Interviewer: The starting design is a 68-residue minibinder against FedE, an F18 fimbrial protein from Enterobacterales. How does it sit on the target?

Target: MKFPKIALIALIMVMMISDVEATNSTTAVLTINVTFTPPSCDIKMPSSYDLGILTPGKKEHGDFQITWNCEGNEPIKTALTASIISGVAEGDNKVRLIANNQASGATLFLKEKNSGSLIKLTGHDAQDYFCSDSRETTGMRICTLIPVTETSLIGPFGRGYSTLSFAIAYP

Starting binder: QRRRRREERNRRFARRADAAAERLQPPNEGYIVLFFYNDDGDNDDADDAIVENVEAAIRKAQQRRQQQ

Modelled complex:
Amino acid sequence: MKFPKIALIALIMVMMISDVEATNSTTAVLTINVTFTPPSCDIKMPSSYDLGILTPGKKEHGDFQITWNCEGNEPIKTALTASIISGVAEGDNKVRLIANNQASGATLFLKEKNSGSLIKLTGHDAQDYFCSDSRETTGMRICTLIPVTETSLIGPFGRGYSTLSFAIAYP
Amino acid sequence: QRRRRREERNRRFARRADAAAERLQPPNEGYIVLFFYNDDGDNDDADDAIVENVEAAIRKAQQRRQQQ
């Protein structure tokens, strides 16, 4: 049998292929899990607002303030977002108040006093910011909001309400 | 006398709404209950249910945020 040399060549080729393994497989795909911890900021605001008796028509109520302070001395940009917790959204800016477990004849929107702009109540993930810092800054921020109600000719009876939330955002 | 009871009820509702909103509030988020009362002299037990609904709505919203 004249084929032992072919078998030896095949064995050598297999061994030469085995020697190619050494390339560094530690080319790490560096999975960078970057967790940005935003600064700790404390928000202060009223927890309730008495709109009083609502009569038909549009009414601007007395303003209220939201303030927040952030830990540390590093300048940052902050803003607020708003969400409807109870009430029925009407467009991006209005909430219909609940009375007697149903939508009432009254809607509410908020106006940012300094800009005159209407606040969007679209949730904390929509990036619809208001009372935004114009630049990185330090210290206490103040946001002044004016509640405005629009009440139907046949007004709601009993107690009506809406619940809103405000959250600090880092644009 | 009727006016006084209405004012006391309204103050009690405001305190309970404040407590619900403050108790559930995380440091970087605030809750506000905006409310009206358009009846004169009526006896209404709805206030207890409203406070419970406010608390439930806040808890539901917090759960949704944690699941995102």

Designer: Structures and binding effects here are all model predictions, so experiments might show otherwise. Binder residues 29 to 36 form a strand that pairs with target backbone on both sides, around S47 to L51 and G160 to F166. Binder I32, L34 and F36 meet hydrophobic side chains, while two flanking helices reach target S47, I85, R159 and Y161. This design is our first template, the one each candidate is built on and compared with.

Interviewer: How does I32→V/I58→R alter the way the binder recognises the target?

Designer: Predicted recognition worsens sharply. The shorter valine keeps its backbone pairing but loses target P46, Y49, F64 and L164 as side-chain neighbours. Arginine gives up isoleucine's contact with target T163. Either edit could be responsible.

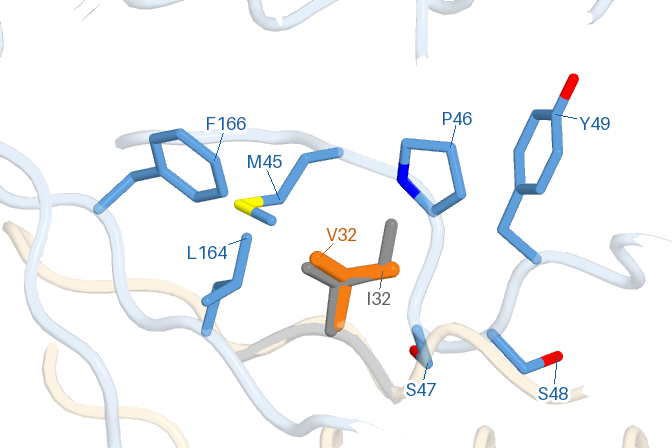
Binder I32→V near target M45, Y49, L164 and F166, with the old side chain gray, the new one orange and target residues blue. Each close-up shows one of several predicted models, with close polar atoms joined by dashes; the description keeps to bonds found in a majority of the models.

Interviewer: Would D18→E/P27→N likely compromise the binder's hold?

Designer: Unlikely; the predicted hold stays about the same. Glutamate still hydrogen-bonds to target S48, and position 27 bonds to target I43 through backbone, which asparagine also supplies. The template stays.

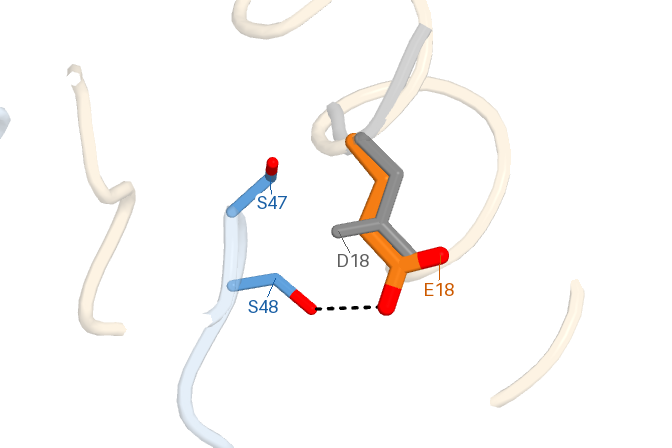
Binder D18→E beside target S47 and S48.

Interviewer: Gain, loss or no change from F13→L/Y37→T?

Designer: A predicted loss. Both aromatic rings lie against target R159, and neither replacement does, although threonine keeps the backbone bond to target G52. A new salt bridge from binder D39 to R159 apparently doesn't compensate.

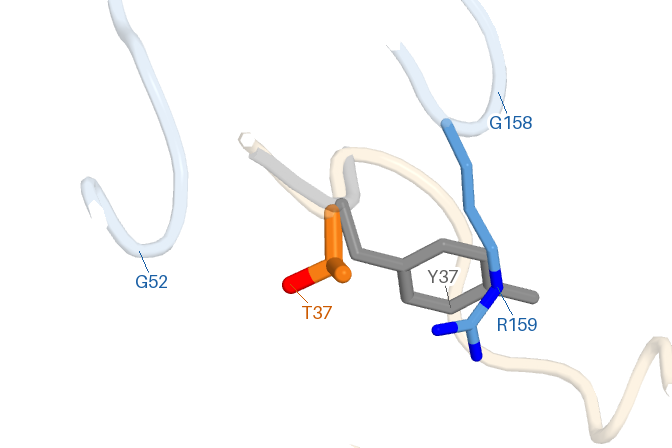
Binder Y37→T with target G52, G158 and R159.

Interviewer: Does binding survive N10→Q/N28→L intact?

Designer: No, predicted binding weakens greatly. Glutamine drops the hydrogen bond to target R159. Leucine touches target C41 but loses the backbone bond to target I168, perhaps loosening that end of the strand.

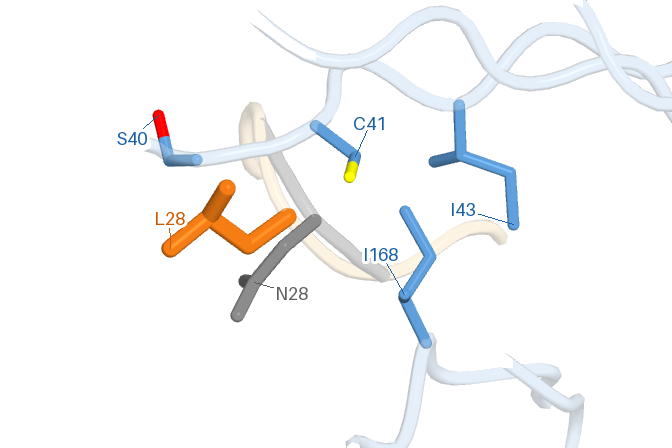
Binder N28→L near target C41, I43 and I168.

Interviewer: Could you tell me whether R9→F/E29→R makes this a weaker binder?

Designer: Yes, much weaker in the prediction. Arginine at 29 still bonds to target S165 but loses H124. Phenylalanine finds no lasting partner, and nearby binder N10 and F13 let go of target R159.

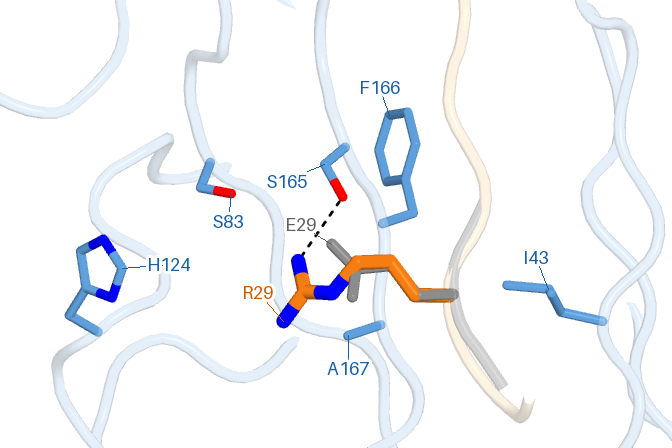
Binder E29→R near target H124, S165 and A167.

Interviewer: How does N28→G/F36→Y/E52→R alter recognition?

Designer: Predicted recognition improves, and this becomes the template. Glycine keeps the backbone bond to target I168. Tyrosine preserves the ring's contacts with target L54 and L97, while arginine makes no lasting target contact. These modest changes don't reveal which edit helps.

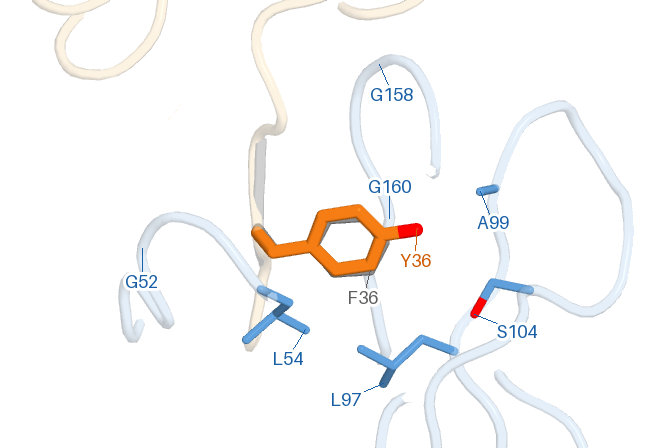
Binder F36→Y among target L54, L97 and G160.

Interviewer: Would N10→K/D47→S/V54→A compromise the hold?

Designer: Yes, severely, by the prediction. Asparagine bonds to both target D50 and R159, whereas lysine pairs only with D50. Serine forfeits the salt bridge to R159, and alanine no longer reaches target Y161. Both helices seem to lose support.

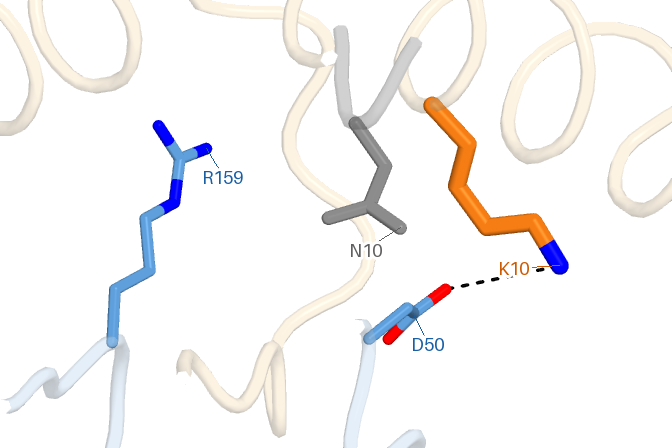
Binder N10→K with target D50 and R159.

Interviewer: Gain, loss or no change from Q25→R/D39→P?

Designer: A predicted gain, so both edits join the template. Arginine hydrogen-bonds to the backbone of target I43, which glutamine only grazes. Proline rests against target I53, where aspartate has no steady partner, and may stiffen the loop. Binder Y37 also shifts onto I53.

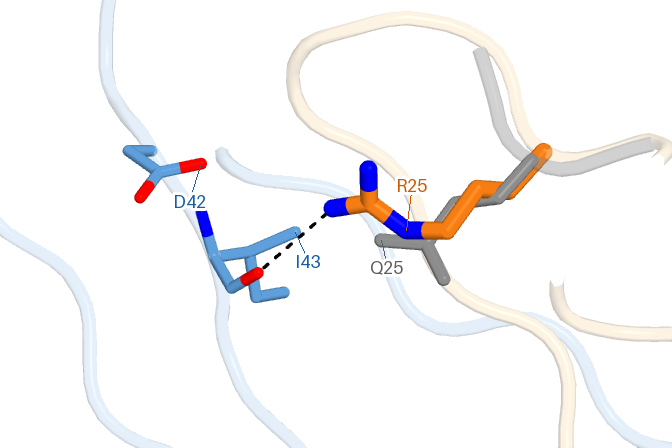
Binder Q25→R beside target D42 and I43.

Interviewer: Does binding survive F13→L/Y37→S/N38→T intact?

Designer: Yes, essentially intact in the model, and the template stays. This time leucine does contact target R159. Serine trades contact with target I53 for a hydrogen bond to R159, possibly offsetting threonine's loss of target I154 and G155.

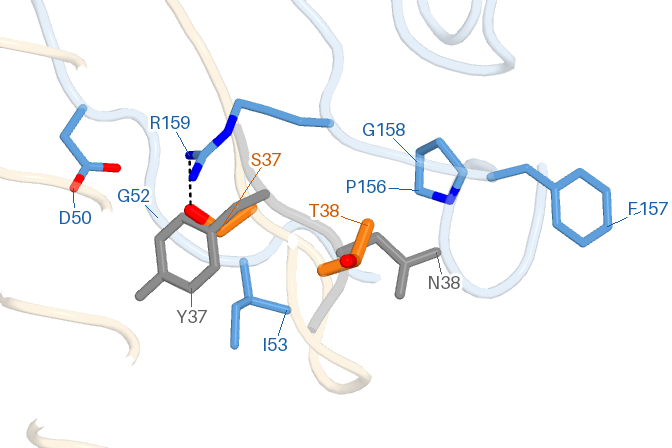
Binder Y37→S/N38→T near target G52, I53, G158 and R159.

Interviewer: I wonder whether E29→V/D42→F/D47→S makes a weaker binder.

Designer: Yes, it is predicted to be weaker. Valine cannot hydrogen-bond to target S165 as glutamate does. Phenylalanine loses aspartate's bond to the backbone of target R159, and serine reduces the salt bridge with that arginine to a hydrogen bond.

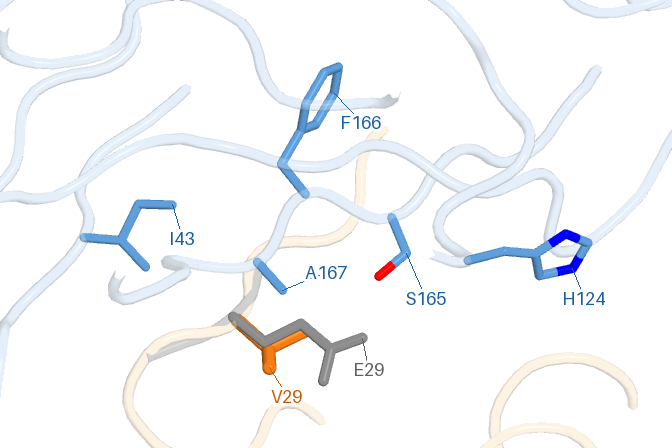
Binder E29→V near target H124, S165 and A167.

Interviewer: What does R25→Y/Y31→N/A57→G do to recognition?

Designer: Predicted recognition worsens. Position 25 loses its bond to target I43. Binder Y31 and A57 both cover the hydrophobic target I85, which their smaller replacements only brush. Glycine may also destabilise the helix.

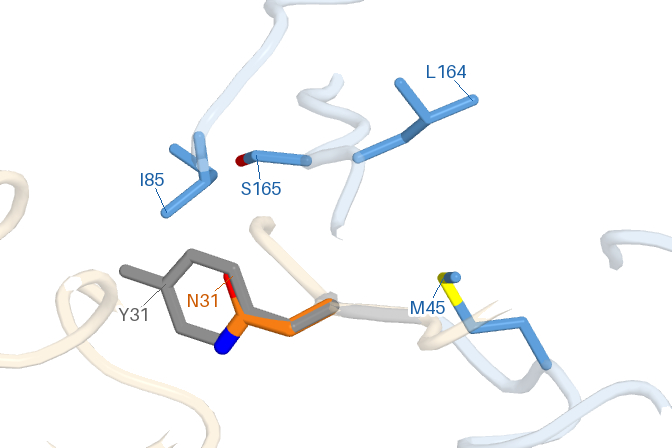
Binder Y31→N near target I85 and S165.

Interviewer: Is I32→T/F35→W/Y36→E likely to compromise the hold?

Designer: Unlikely; the modelled hold is about the same, so we keep the template. Threonine gives up extensive hydrophobic contact but bonds to the backbone of target P46. Tryptophan adds target R159, and glutamate loses target L97 and I154 while bonding to R159 and G160. All three retain their backbone pairing, which may explain the tolerance. It also cautions against blaming the earlier loss simply on a smaller residue 32.

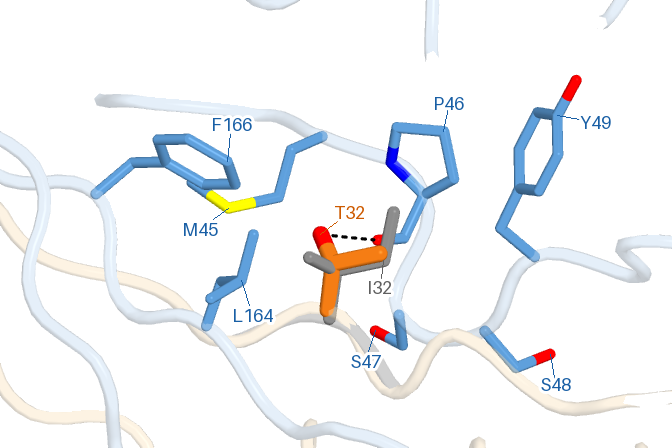
Binder I32→T among target M45, P46, Y49 and F166.

Interviewer: Gain, loss or no change from R25→Q/G28→N/Y37→I?

Designer: No real predicted change, and the template stands. Glutamine loses the bond to target I43, asparagine keeps the one to I168, and isoleucine contacts target I53 as tyrosine does. Two of these edits undo earlier ones, suggesting that binder R25 and G28 are not essential.

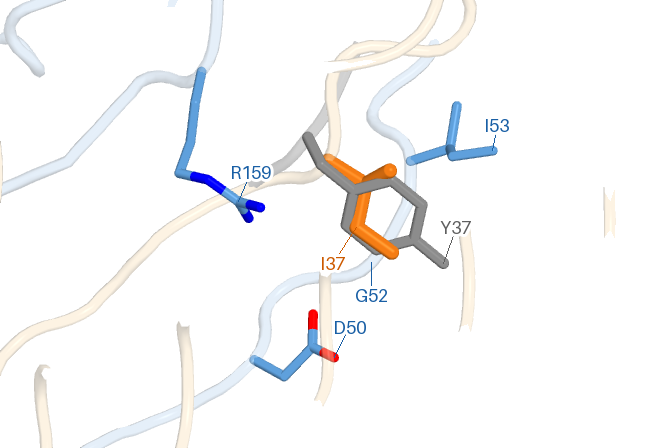
Binder Y37→I beside target G52 and I53.

Interviewer: Does binding come through L34→Q/D47→Y intact?

Designer: No, predicted binding falls steeply, and the binder has no reliable placement, so new contacts can't be read. Leucine normally nestles against target Y49, L108 and L164, plausibly a poor setting for a polar amide. Tyrosine also removes the charge that pairs with target R159.

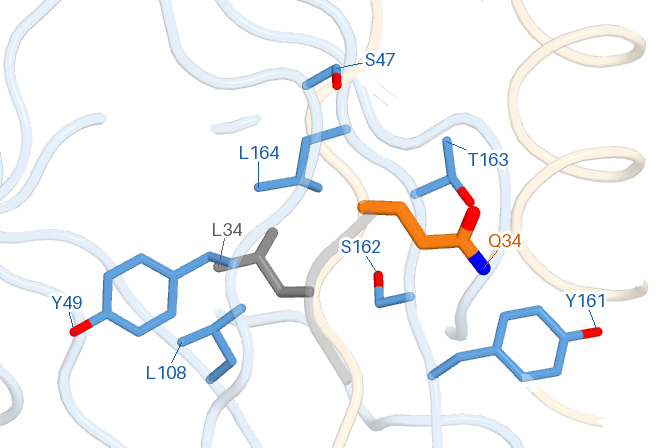
Binder L34→Q near target Y49, L108 and L164.

Interviewer: Might N10→D/Y37→S/D48→A make it a weaker binder?

Designer: Not weaker, just about equivalent in the prediction, so the template holds. Aspartate forms a salt bridge with target R159 but sits near the like-charged target D50, effects that may cancel. Serine again bonds to R159, and position 48 has no steady contact either way.

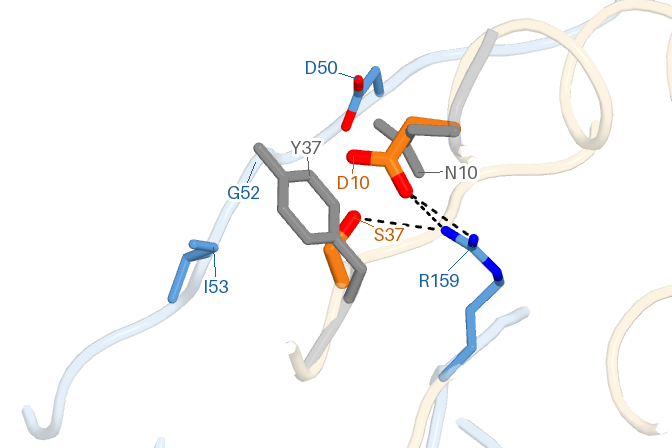
Binder N10→D/Y37→S near target D50, G52 and R159.

Interviewer: How does E29→K/G30→Y/D42→E affect recognition?

Designer: Predicted recognition worsens. Lysine loses the hydrogen bond to target S165, and glutamate the one to R159. Tyrosine reaches target I43 and M45, but binder G28 parts from target I168, perhaps because the new bulk displaces the strand's end.

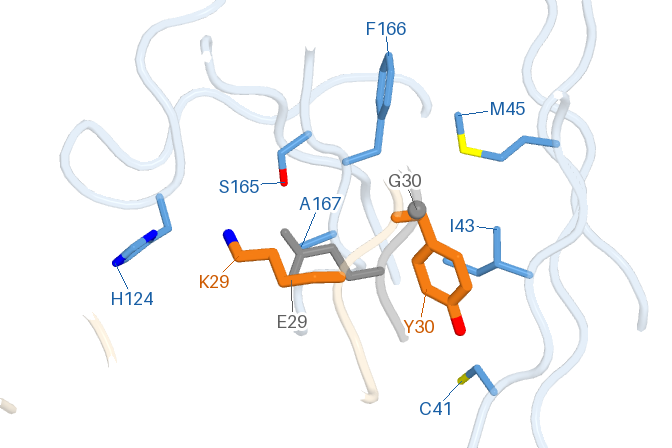
Binder E29→K/G30→Y near target I43, M45, S165 and F166.

Interviewer: Which design comes out best overall?

Designer: The template carrying Q25→R/N28→G/F36→Y/D39→P/E52→R, with a confidently modelled interface and better predicted binding than the start.

Its sequence is: QRRRRREERNRRFARRADAAAERLRPPGEGYIVLFYYNPDGDNDDADDAIVRNVEAAIRKAQQRRQQQ

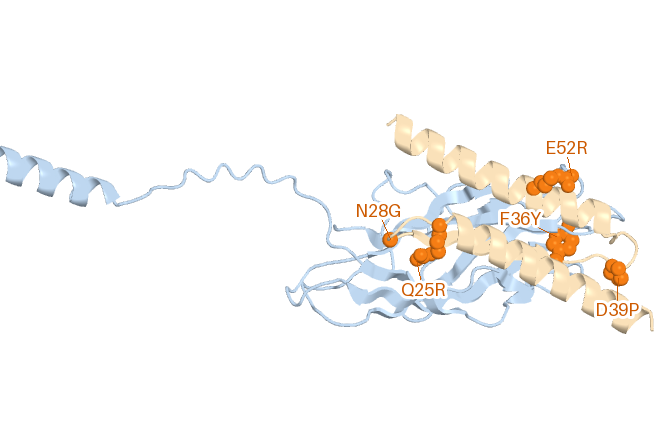
The final complex, with the target pale blue, the binder pale orange and side chains that differ from the start as orange spheres.

Interviewer: So what does this target want from a binder?

Designer: The predictions favor a strand paired along both edges, with backbone bonds running from binder position 28 to 37. They favor leucine at 34 for the hydrophobic patch, an aromatic at 31 and alanine at 57 over target I85, and valine at 54 against target Y161. The best design has hydrophobic or aromatic side chains at 32, 35 and 36, though polar ones at 32 and 36 are tolerated alongside tryptophan at 35. Position 37 is flexible, and proline at 39 suits target I53.

Among polar contacts, they favor glutamate at binder 29 for target S165, and aspartates at 42 and 47 plus asparagine or aspartate at 10 around target R159. Every candidate replacing binder E29, D42 or D47 fares worse, as do those with bulky side chains at 28 or 30 or glutamine at 34. Those are the edits to avoid, bearing in mind that each comes with others, so its individual cost remains an inference.